Tuning an antibody against a 2Fe-2S ferredoxin domain

The surface this antibody covers is made mostly of loops and short strands, with hydrophobic side chains and exposed backbone lying between charged residues. It belongs to a 2Fe-2S ferredoxin-type domain-containing protein from Synechococcales, and the binder is an Fv, a pair of heavy and light variable domains.

Target sequence: MTISKIEIQWPNGTRSHTEPGIDWLQVARDAGIIIPTGCLQGSCGACEIEVNGEVVRACIAIVPRTKSCQLKVEFADDPFW

Starting antibody: VH: QVQLVQSGAEVKKPGSSVKVSCKASGGSIRRYVISWVRQAPGQGLEWMGWIIAILRITNYAQKFQGRVIITADESSNTAYMELNSLKSEDTAVYYCAKDSRLKYTEFVIELELDFDIWGQGTMVTVSS VL: DIVLTQTPLSLPVSLGDQASISCRSSQSLLQSDGNNALHWYLQKPGQSPKLLIYKASNRDSGVPDRFSGSGSGTDFTLKISRVEAEDLGVYFCSQSFYASSITFGAGTKLELK

The two are predicted to dock like this:
Amino acid sequence: MTISKIEIQWPNGTRSHTEPGIDWLQVARDAGIIIPTGCLQGSCGACEIEVNGEVVRACIAIVPRTKSCQLKVEFADDPFW
Amino acid sequence: QVQLVQSGAEVKKPGSSVKVSCKASGGSIRRYVISWVRQAPGQGLEWMGWIIAILRITNYAQKFQGRVIITADESSNTAYMELNSLKSEDTAVYYCAKDSRLKYTEFVIELELDFDIWGQGTMVTVSS
Amino acid sequence: DIVLTQTPLSLPVSLGDQASISCRSSQSLLQSDGNNALHWYLQKPGQSPKLLIYKASNRDSGVPDRFSGSGSGTDFTLKISRVEAEDLGVYFCSQSFYASSITFGAGTKLELK
């Protein structure tokens, strides 16, 4: 069985590729992406990102396997507030 | 009550392979993250890798990358660890262990990797 | 890899003593959600390890309250308020800061004087 690489589209528009099962924090670091953390500005979901619209706690999460092999990452500073 | 029961002790020659089994009861292996951890005689614990059976996702410690294969068979409710190209320093007790929690959805996989249930261990002796 | 250094490596006690075991990490284990990815196990002679404490300070189900964990960042402590015979064995700390790299301390043997 060949494991398909996952394409990740980051909030700054860049793309990277990884295997399923790699830590989100590692994949972000390898792509030069800083995941926002902290409650100083009213954001209190430390290490939270959105992956294809779902909230993920990146510090305890790994990259999933998906049928599309594509994941879109967004940061939790959504203006819906 | 979840239990993990491992296969029996093995004596192997250098250069051969071993495949240790870990059968779950009281729960379904597909819902677990199963790790393999070994302990050489009189020594500490060394993590080898894990598998998420339902998602067929594995992760191997760098030291064992290329020599270890971790699999799971849902029909027998059993996980397996195969270690190839055995050397005398691979003599150890091999444990399977279950992560306390796996959360997954289509796009989310979260795990804790605090091992709340351990198998009884399998002694593997590698000698000429 | 994150290195965990346990001290002491051997801790001789009398039954009823208080015991204290240290685990120091080569980097912070404090995750941005406020949890520390550090866990404690006891391995009694001839047995597999058993989880005692998860995320630095939380006792696993069925673990007596004479066991307590504390610390954050790089320095962690396991305390046993009154050692009983069933507590003898080797204590290991472990860290799970990254899911791809789990490591253990070398162990602390709690044994009778």
């Amino acid at each position: 069985m060949t494991i398909s690489k996952i394409e990740i589209q980051w909030p700054n528009g860049t793309r990277s590729h990884t295997e399923p099962g790699i830590d989100w924090l590692q994949v972000a670091r390898d792509a030069g992406i800083i995941i926002p953390t902290g409650c100083l500005q009213g954001s209190c979901g430390a290490c939270e990102i959105e992956v294809n619209g779902e909230v993920v706690r990146a510090c305890i999460a790994i990259v999933p396997r998906t049928k599309s092999c594509q994941l879109k990452v967004e940061f939790a500073d959504d203006p819906f507030w | 009550q979840v239990q993990l029961v491992q296969s029996g002790a093995e004596v192997k020659k250098p250069g051969s392979s071993v495949k240790v089994s870990c059968k779950a009861s009281g729960g379904s292996i597909r819902r677990y993250v199963i790790s393999w951890v070994r302990q050489a005689p009189g020594q500490g614990l060394e993590w080898m890798g894990w598998i998420i059976a339902i998602l067929r996702i594995t992760n191997y410690a760098q030291k064992f990358q290329g020599r270890v294969i971790i699999t799971a068979d849902e029909s027998s409710n059993t996980a397996y660890m195969e270690l190839n190209s055995l050397k005398s320093e691979d003599t150890a007790v091999y444990y399977c262990a279950k992560d306390s929690r796996l959360k997954y959805t289509e796009f989310v996989i979260e795990l804790e990797l605090d091992f709340d249930i351990w198998g009884q261990g399998t002694m593997v002796t590698v000698s000429s | 890899d994150i290195v965990l250094t346990q001290t002491p490596l051997s801790l001789p006690v009398s039954l009823g003593d208080q015991a204290s075991i240290s685990c120091r990490s080569s980097q912070s284990l404090l995750q941005s959600d406020g949890n520390n990815a550090l866990h404690w196990y006891l391995q009694k002679p001839g047995q597999s390890p058993k989880l005692l404490i998860y995320k630095a300070s939380n006792r696993d189900s069925g673990v007596p309250d004479r066991f307590s964990g504390s610390g954050s960042g790089t320095d962690f402590t396991l305390k046993i308020s009154r050692v009983e015979a069933e507590d003898l064995g080797v204590y290991f700390c472990s860290q799970s800061f990254y899911a791809s790299s789990i490591t253990f301390g070398a162990g602390t043997k709690l044994e009778l004087k």

Antibody residues carry the prefix H: or L: for the heavy or light chain, and target residues have no prefix. Numbering runs sequentially along each chain rather than following an antibody scheme. Each variant is compared with the parent sequence, the best design up to that point. All structures and outcomes here are computed rather than measured, so real binding may differ.

1. Q: What does L:S32→Y/L:F97→Y/L:S101→R do in CDR-L1 and CDR-L3? A: Predicted binding is about the same, and the parent sequence stays. L:Y32 lies against T37, A46 and C47 as the serine does, but loses the hydrogen bond to the C47 backbone. L:Y97 trades a faint touch on C59 for packing against L25, and L:R101 gains a hydrogen bond to Q26. Gains and losses may cancel.

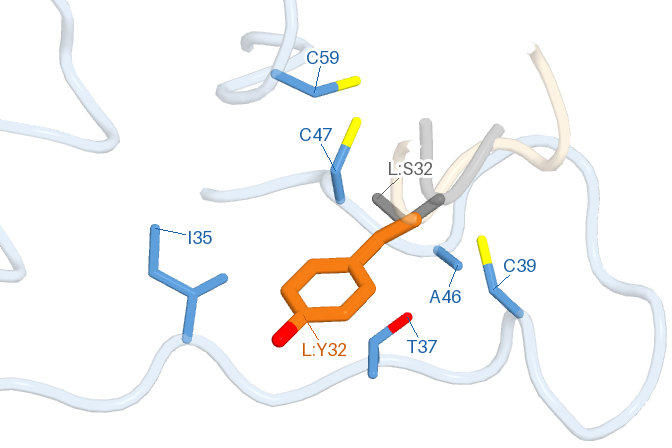
L:S32→Y near T37, A46 and C47, with the old side chain gray, the new one orange and target residues blue. Each close-up shows one of several predicted models, with close polar atoms joined by dashes; some don't hold up in repeat predictions, and the text doesn't count them.

2. Q: What about L:S101→R alone? A: The model finds binding about as likely as before, so the substitution is not kept. The serine has no lasting contact with the target, and the longer arginine only grazes Q26, probably too lightly to matter.

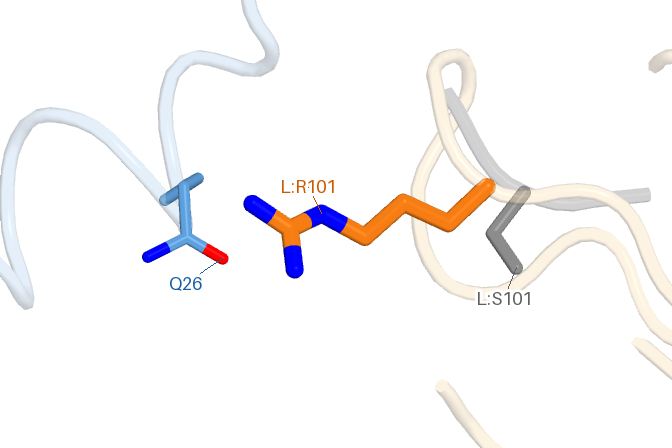
L:S101→R beside Q26 of the target.

3. Q: How does H:R56→Q/H:I57→L/H:T105→Y fare, across CDR-H2 and CDR-H3? A: It is expected to be a weaker binder and is dropped. In the parent sequence, H:R56 makes a backbone hydrogen bond to R65, H:I57 rests on P20, and H:T105 hydrogen-bonds to E54. The model cannot place the variant reliably, so the loss cannot be traced to any one substitution.

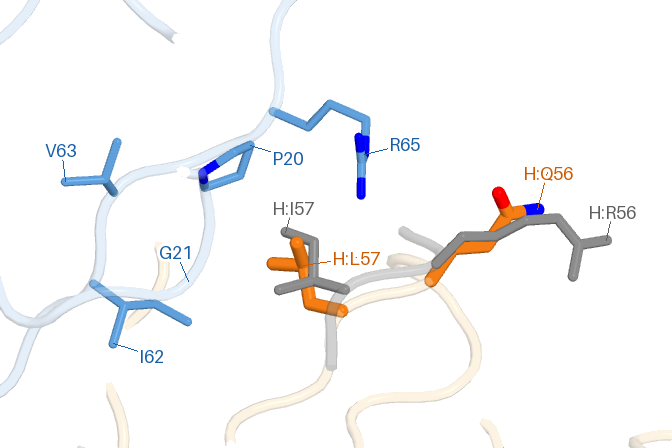
H:R56→Q/H:I57→L with P20, G21 and R65 of the target.

4. Q: What follows from H:V108→R/L:A99→H, in CDR-H3 and CDR-L3? A: By the model, this variant is more likely to bind, and it becomes the parent sequence. Where valine simply packs against E54 and V56, H:R108 forms a salt bridge with E54 and still touches V56. L:H99 keeps alanine's backbone hydrogen bond to D23, adds a side-chain one, and nestles against D23, I60 and I62. Giving these acidic residues polar partners plausibly outweighs the losses nearby: H:E110 lets go of R57 and A61, and H:L111 loses its backbone bond to I60.

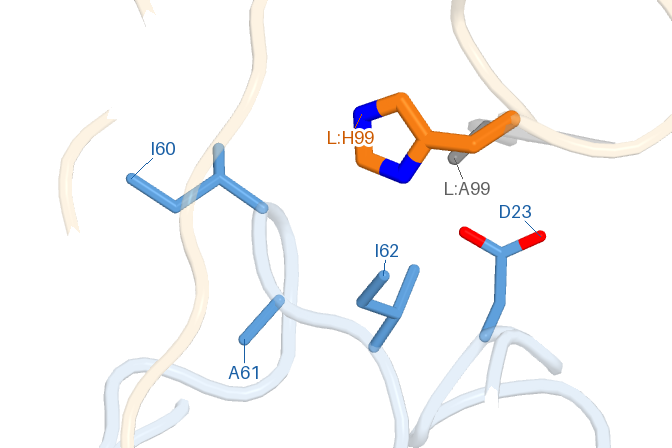
L:A99→H among D23, I60 and I62 of the target.

5. Q: How does H:I57→L/L:S32→Y compare? A: A stronger binder is expected, and both substitutions carry forward. H:L57 covers G21 as well as P20. L:S32 touches C47 and C59 in this parent, whereas the broad tyrosine ring spans L25, T37 and C47. The lost H:E110 and H:L111 contacts also return. Fuller packing may explain the gain, but both substitutions appear earlier in combinations that bring no improvement, so context seems to matter.

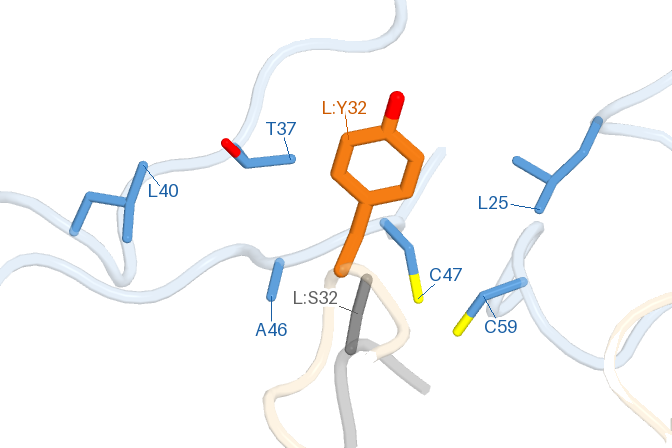
L:S32→Y with L25, T37 and C47 of the target.

6. Q: What does H:F107→I do in CDR-H3? A: It leaves predicted binding essentially unchanged and is set aside. Phenylalanine contacts V51, N52, T66 and L71, while the smaller isoleucine reaches V51 and E54, and H:E110 again releases R57 and A61. The site seems to tolerate this other hydrophobic shape.

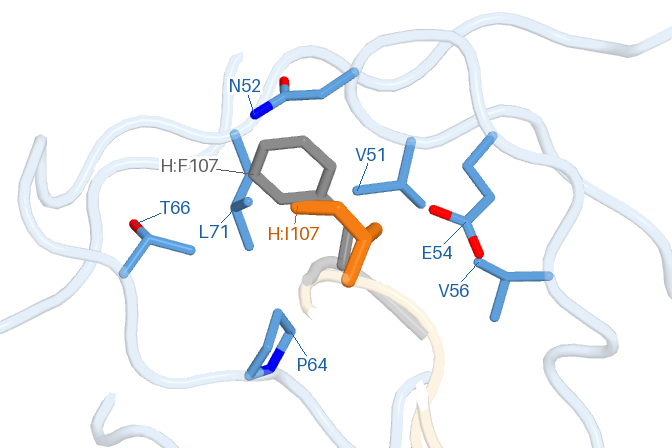
H:F107→I near V51, N52, E54 and L71 of the target.

7. Q: What comes of H:R101→Y/H:I109→V/L:S101→R, in CDR-H3 and CDR-L3? A: Binding is more likely, by the model, making this the new parent sequence. H:Y101 brushes I60, where arginine has no stable contact. H:V109 preserves isoleucine's backbone pairing with I62 and its packing against I62 and P64. L:R101, unlike serine, hydrogen-bonds to Q26. That substitution is neutral alone in variant 2, so the benefit may come from the heavy chain or from the combination.

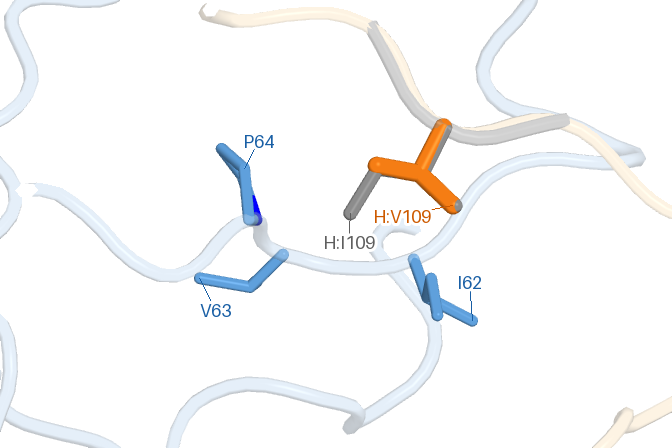
H:I109→V alongside I62, V63 and P64 of the target.

8. Q: What happens with the CDR-H3 neighbours H:F107→M/H:R108→Y? A: The variant is expected to be a much weaker binder and is discarded. In the parent sequence, H:F107 sits against V51, N52, T66 and L71 and makes a backbone hydrogen bond to E54, while H:R108 leans on V56. No dependable complex emerges for the variant. Removing both the ring at one position and the charge at the next may unsettle the loop.

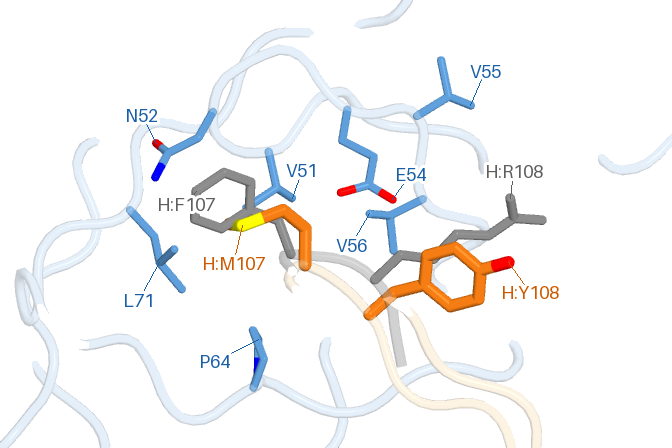
H:F107→M/H:R108→Y with V51, E54, V56 and L71 of the target.

9. Q: What is the effect of H:A53→S in CDR-H2? A: The prediction hardly moves, and alanine stays. Neither side chain holds a contact with the target, so the added hydroxyl presumably has nothing there to bond with.

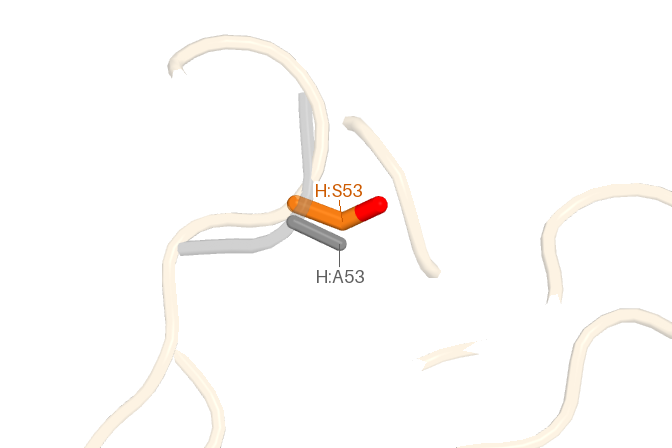
H:A53→S, with no target residue close enough to draw.

10. Q: How does H:R108→Y/L:G34→R fare, in CDR-H3 and CDR-L1? A: The model makes it far less likely to bind, so the parent sequence stands. Beforehand, H:R108 touches V56 and L:G34 has no steady partner; afterwards, the arrangement is too uncertain to read. Sharing H:R108→Y with variant 8 makes the tyrosine a suspect, though neither variant isolates it.

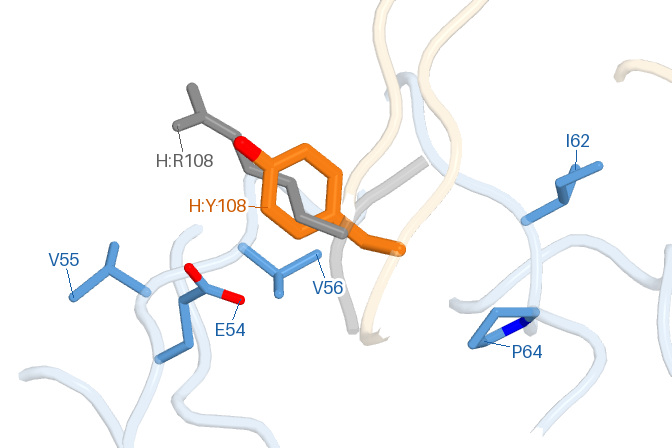
H:R108→Y near E54, V55 and V56 of the target.

11. Q: What does H:E106→P/H:F107→L/H:V109→G do to CDR-H3? A: A far weaker binder is predicted, and none of the substitutions is kept. H:E106 only skims the target, but H:F107 and H:V109 both supply packing and backbone hydrogen bonds. The variant has no trustworthy docked structure. Proline restricts a backbone and glycine loosens it, so the loop may lose the shape that pairs with I62.

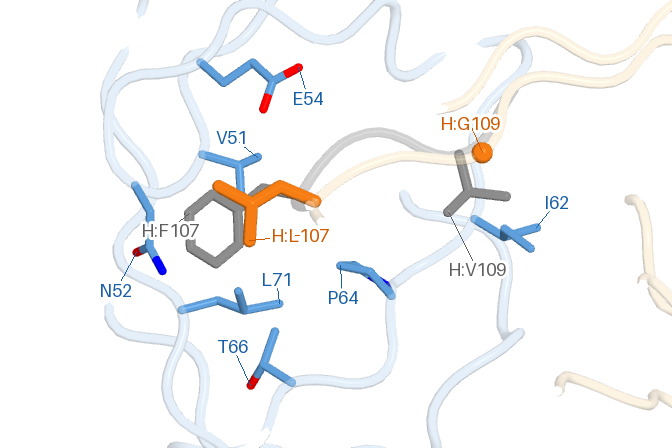
H:F107→L/H:V109→G with V51, E54, I62 and P64 of the target.

12. Q: What about L:G34→A/L:Y98→R/L:R101→Y, in CDR-L1 and CDR-L3? A: Modelled binding is about level, and the parent sequence is retained. L:A34, like glycine, makes no steady contact. L:R98 gives up tyrosine's packing against D23 and Q26 and sits near the similarly charged R29. The L:R101 bond to Q26 disappears, as does the H:N59 bond to G21. These changes look unfavorable and do not explain the even result.

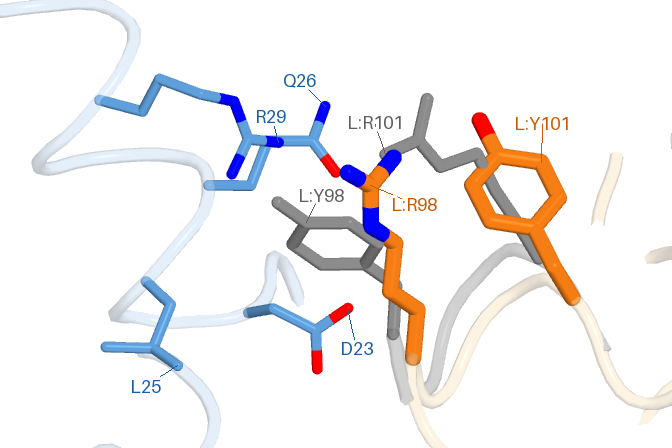
L:Y98→R/L:R101→Y near D23, Q26 and R29 of the target.

13. Q: What does H:R108→L do on its own? A: It is less likely to bind, by the model, so arginine remains. Both side chains contact V56, although with leucine the neighbouring H:F107 slips off V51. Arginine shows no salt bridge in this parent, but its charge may still suit the region around E54 better than a purely hydrophobic group does.

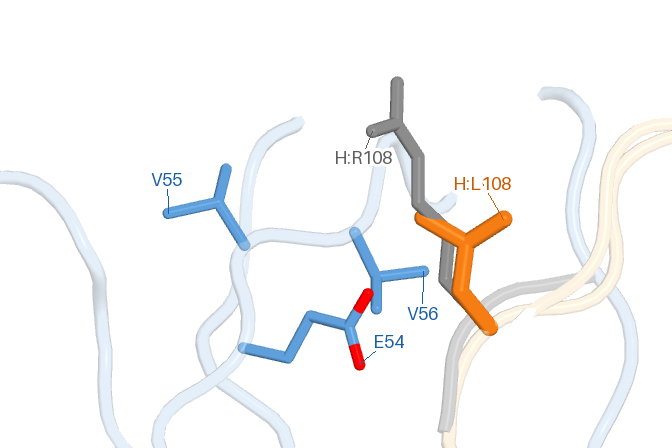
H:R108→L beside E54, V55 and V56 of the target.

14. Q: How does H:L55→D in CDR-H2 turn out? A: It is expected to be a stronger binder and becomes the parent sequence. Leucine and aspartate alike only graze R65. Elsewhere H:R108 gains packing against E54, while H:R56 loses its backbone bond to R65, H:T105 its packing against E54, and H:F107 its contact with T66. The contacts do not readily explain the gain, though longer-range attraction between aspartate and R65 might.

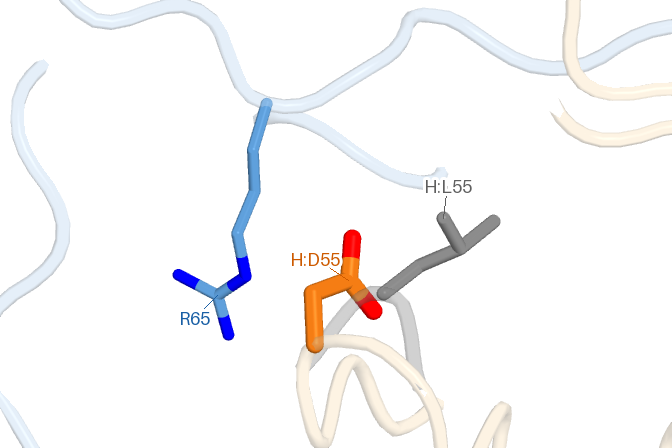
H:L55→D next to R65 of the target.

15. Q: What results from L:Y32→N/L:S100→R, in CDR-L1 and CDR-L3? A: Binding becomes much less likely in the model, and the pair is rejected. In the parent sequence, L:Y32 covers L25, T37 and C47, and L:S100 lightly touches D23. The variant's placement is unresolved. Asparagine may cover too little of that patch, or arginine may crowd CDR-L3; since small serine is workable at L:32 in the starting design, size there is unlikely to be the whole story.

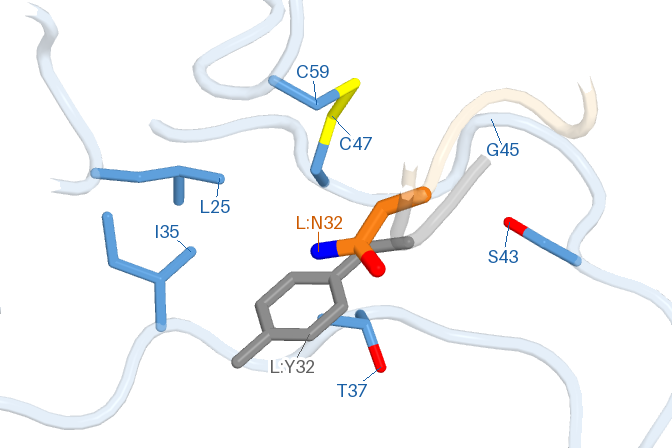
L:Y32→N among L25, T37 and C47 of the target.

16. Q: What does H:N59→Y change in CDR-H2? A: Predicted binding stays much the same, and asparagine is kept. A hydrogen bond to the G21 backbone gives way to ring packing against G21 and I22, apparently an even trade.

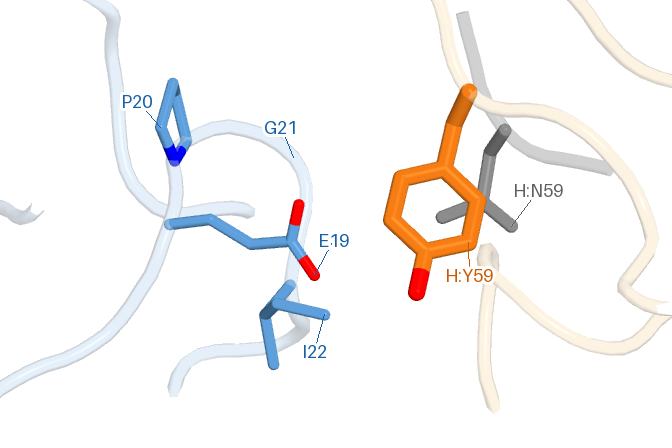
H:N59→Y with P20, G21 and I22 of the target.

17. Q: How does H:F107→R fare in CDR-H3? A: The model expects a much weaker binder, so phenylalanine stays. Arginine still lies along V51, N52 and E54 and adds a hydrogen bond to the N52 backbone, but the L71 contact and the backbone bond to E54 are gone. Isoleucine also misses L71 and is tolerated in an earlier parent, so the likelier cost is placing a charge in a partly hydrophobic site.

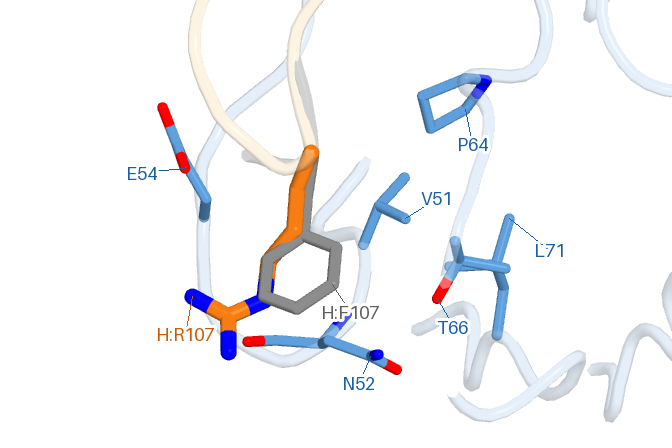
H:F107→R near V51, N52, E54 and L71 of the target.

18. Q: What happens with H:D55→L/L:H99→N, in CDR-H2 and CDR-L3? A: This variant is far less likely to bind, by the model, and is not adopted. It undoes the favorable substitution near R65 and removes a histidine that hydrogen-bonds to D23 and packs against D23 and I60. Asparagine may be too small to do both jobs, but without a reliable structure or a separate test, its share is unclear.

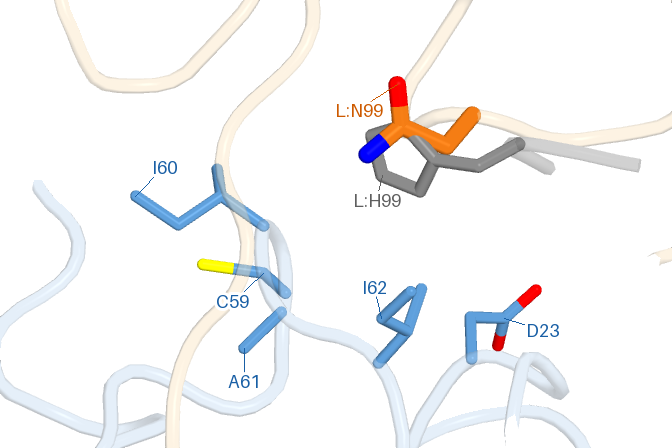
L:H99→N with D23, I60 and I62 of the target.

The best design overall is variant 14, which is expected to be a much stronger binder than the starting antibody and has a confidently predicted interface. It carries H:L55→D/H:I57→L/H:R101→Y/H:V108→R/H:I109→V and L:S32→Y/L:A99→H/L:S101→R.

Final antibody: VH: QVQLVQSGAEVKKPGSSVKVSCKASGGSIRRYVISWVRQAPGQGLEWMGWIIAIDRLTNYAQKFQGRVIITADESSNTAYMELNSLKSEDTAVYYCAKDSYLKYTEFRVELELDFDIWGQGTMVTVSS VL: DIVLTQTPLSLPVSLGDQASISCRSSQSLLQYDGNNALHWYLQKPGQSPKLLIYKASNRDSGVPDRFSGSGSGTDFTLKISRVEAEDLGVYFCSQSFYHSRITFGAGTKLELK

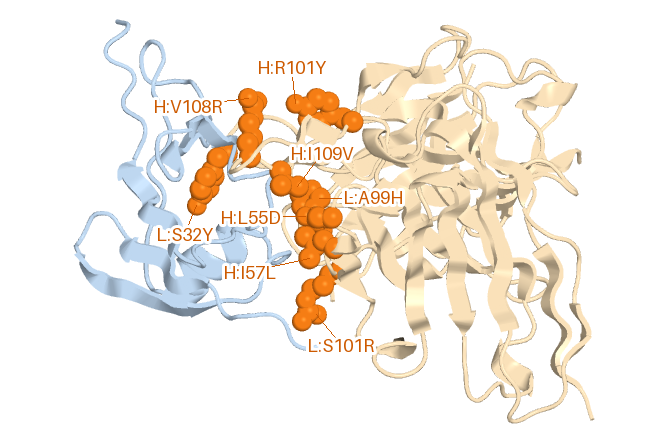
The whole final complex, with the target pale blue, the binder pale orange and side chains that differ from the start as orange spheres.

For this target, the predictions favor a CDR-H3 that pairs backbone to backbone with I60 and I62 through H:L111 and H:V109, supported by H:E110 bonding to the R57 backbone and H:W50 resting on I62. They favor a hydrophobic side chain at H:107, against V51, and arginine over leucine at H:108, near E54.

Around that core, the preferred design matches the target's charges, with L:D33 bridging to R57, H:D55 near R65, and hydrogen bonds from H:T105 to E54 and from L:H99 to D23. It also lays L:Y32 across L25, T37 and C47, and H:L57 over P20 and G21. Of the retained substitutions, only H:L55→D shows a predicted benefit in isolation.

The clearest things to avoid, by the model, are arginine at H:107 and leucine at H:108. Combinations that put tyrosine at H:108, or proline and glycine into the contacting stretch of CDR-H3, also fare badly, as do the tested pairs that replace L:Y32 or L:H99 with asparagine.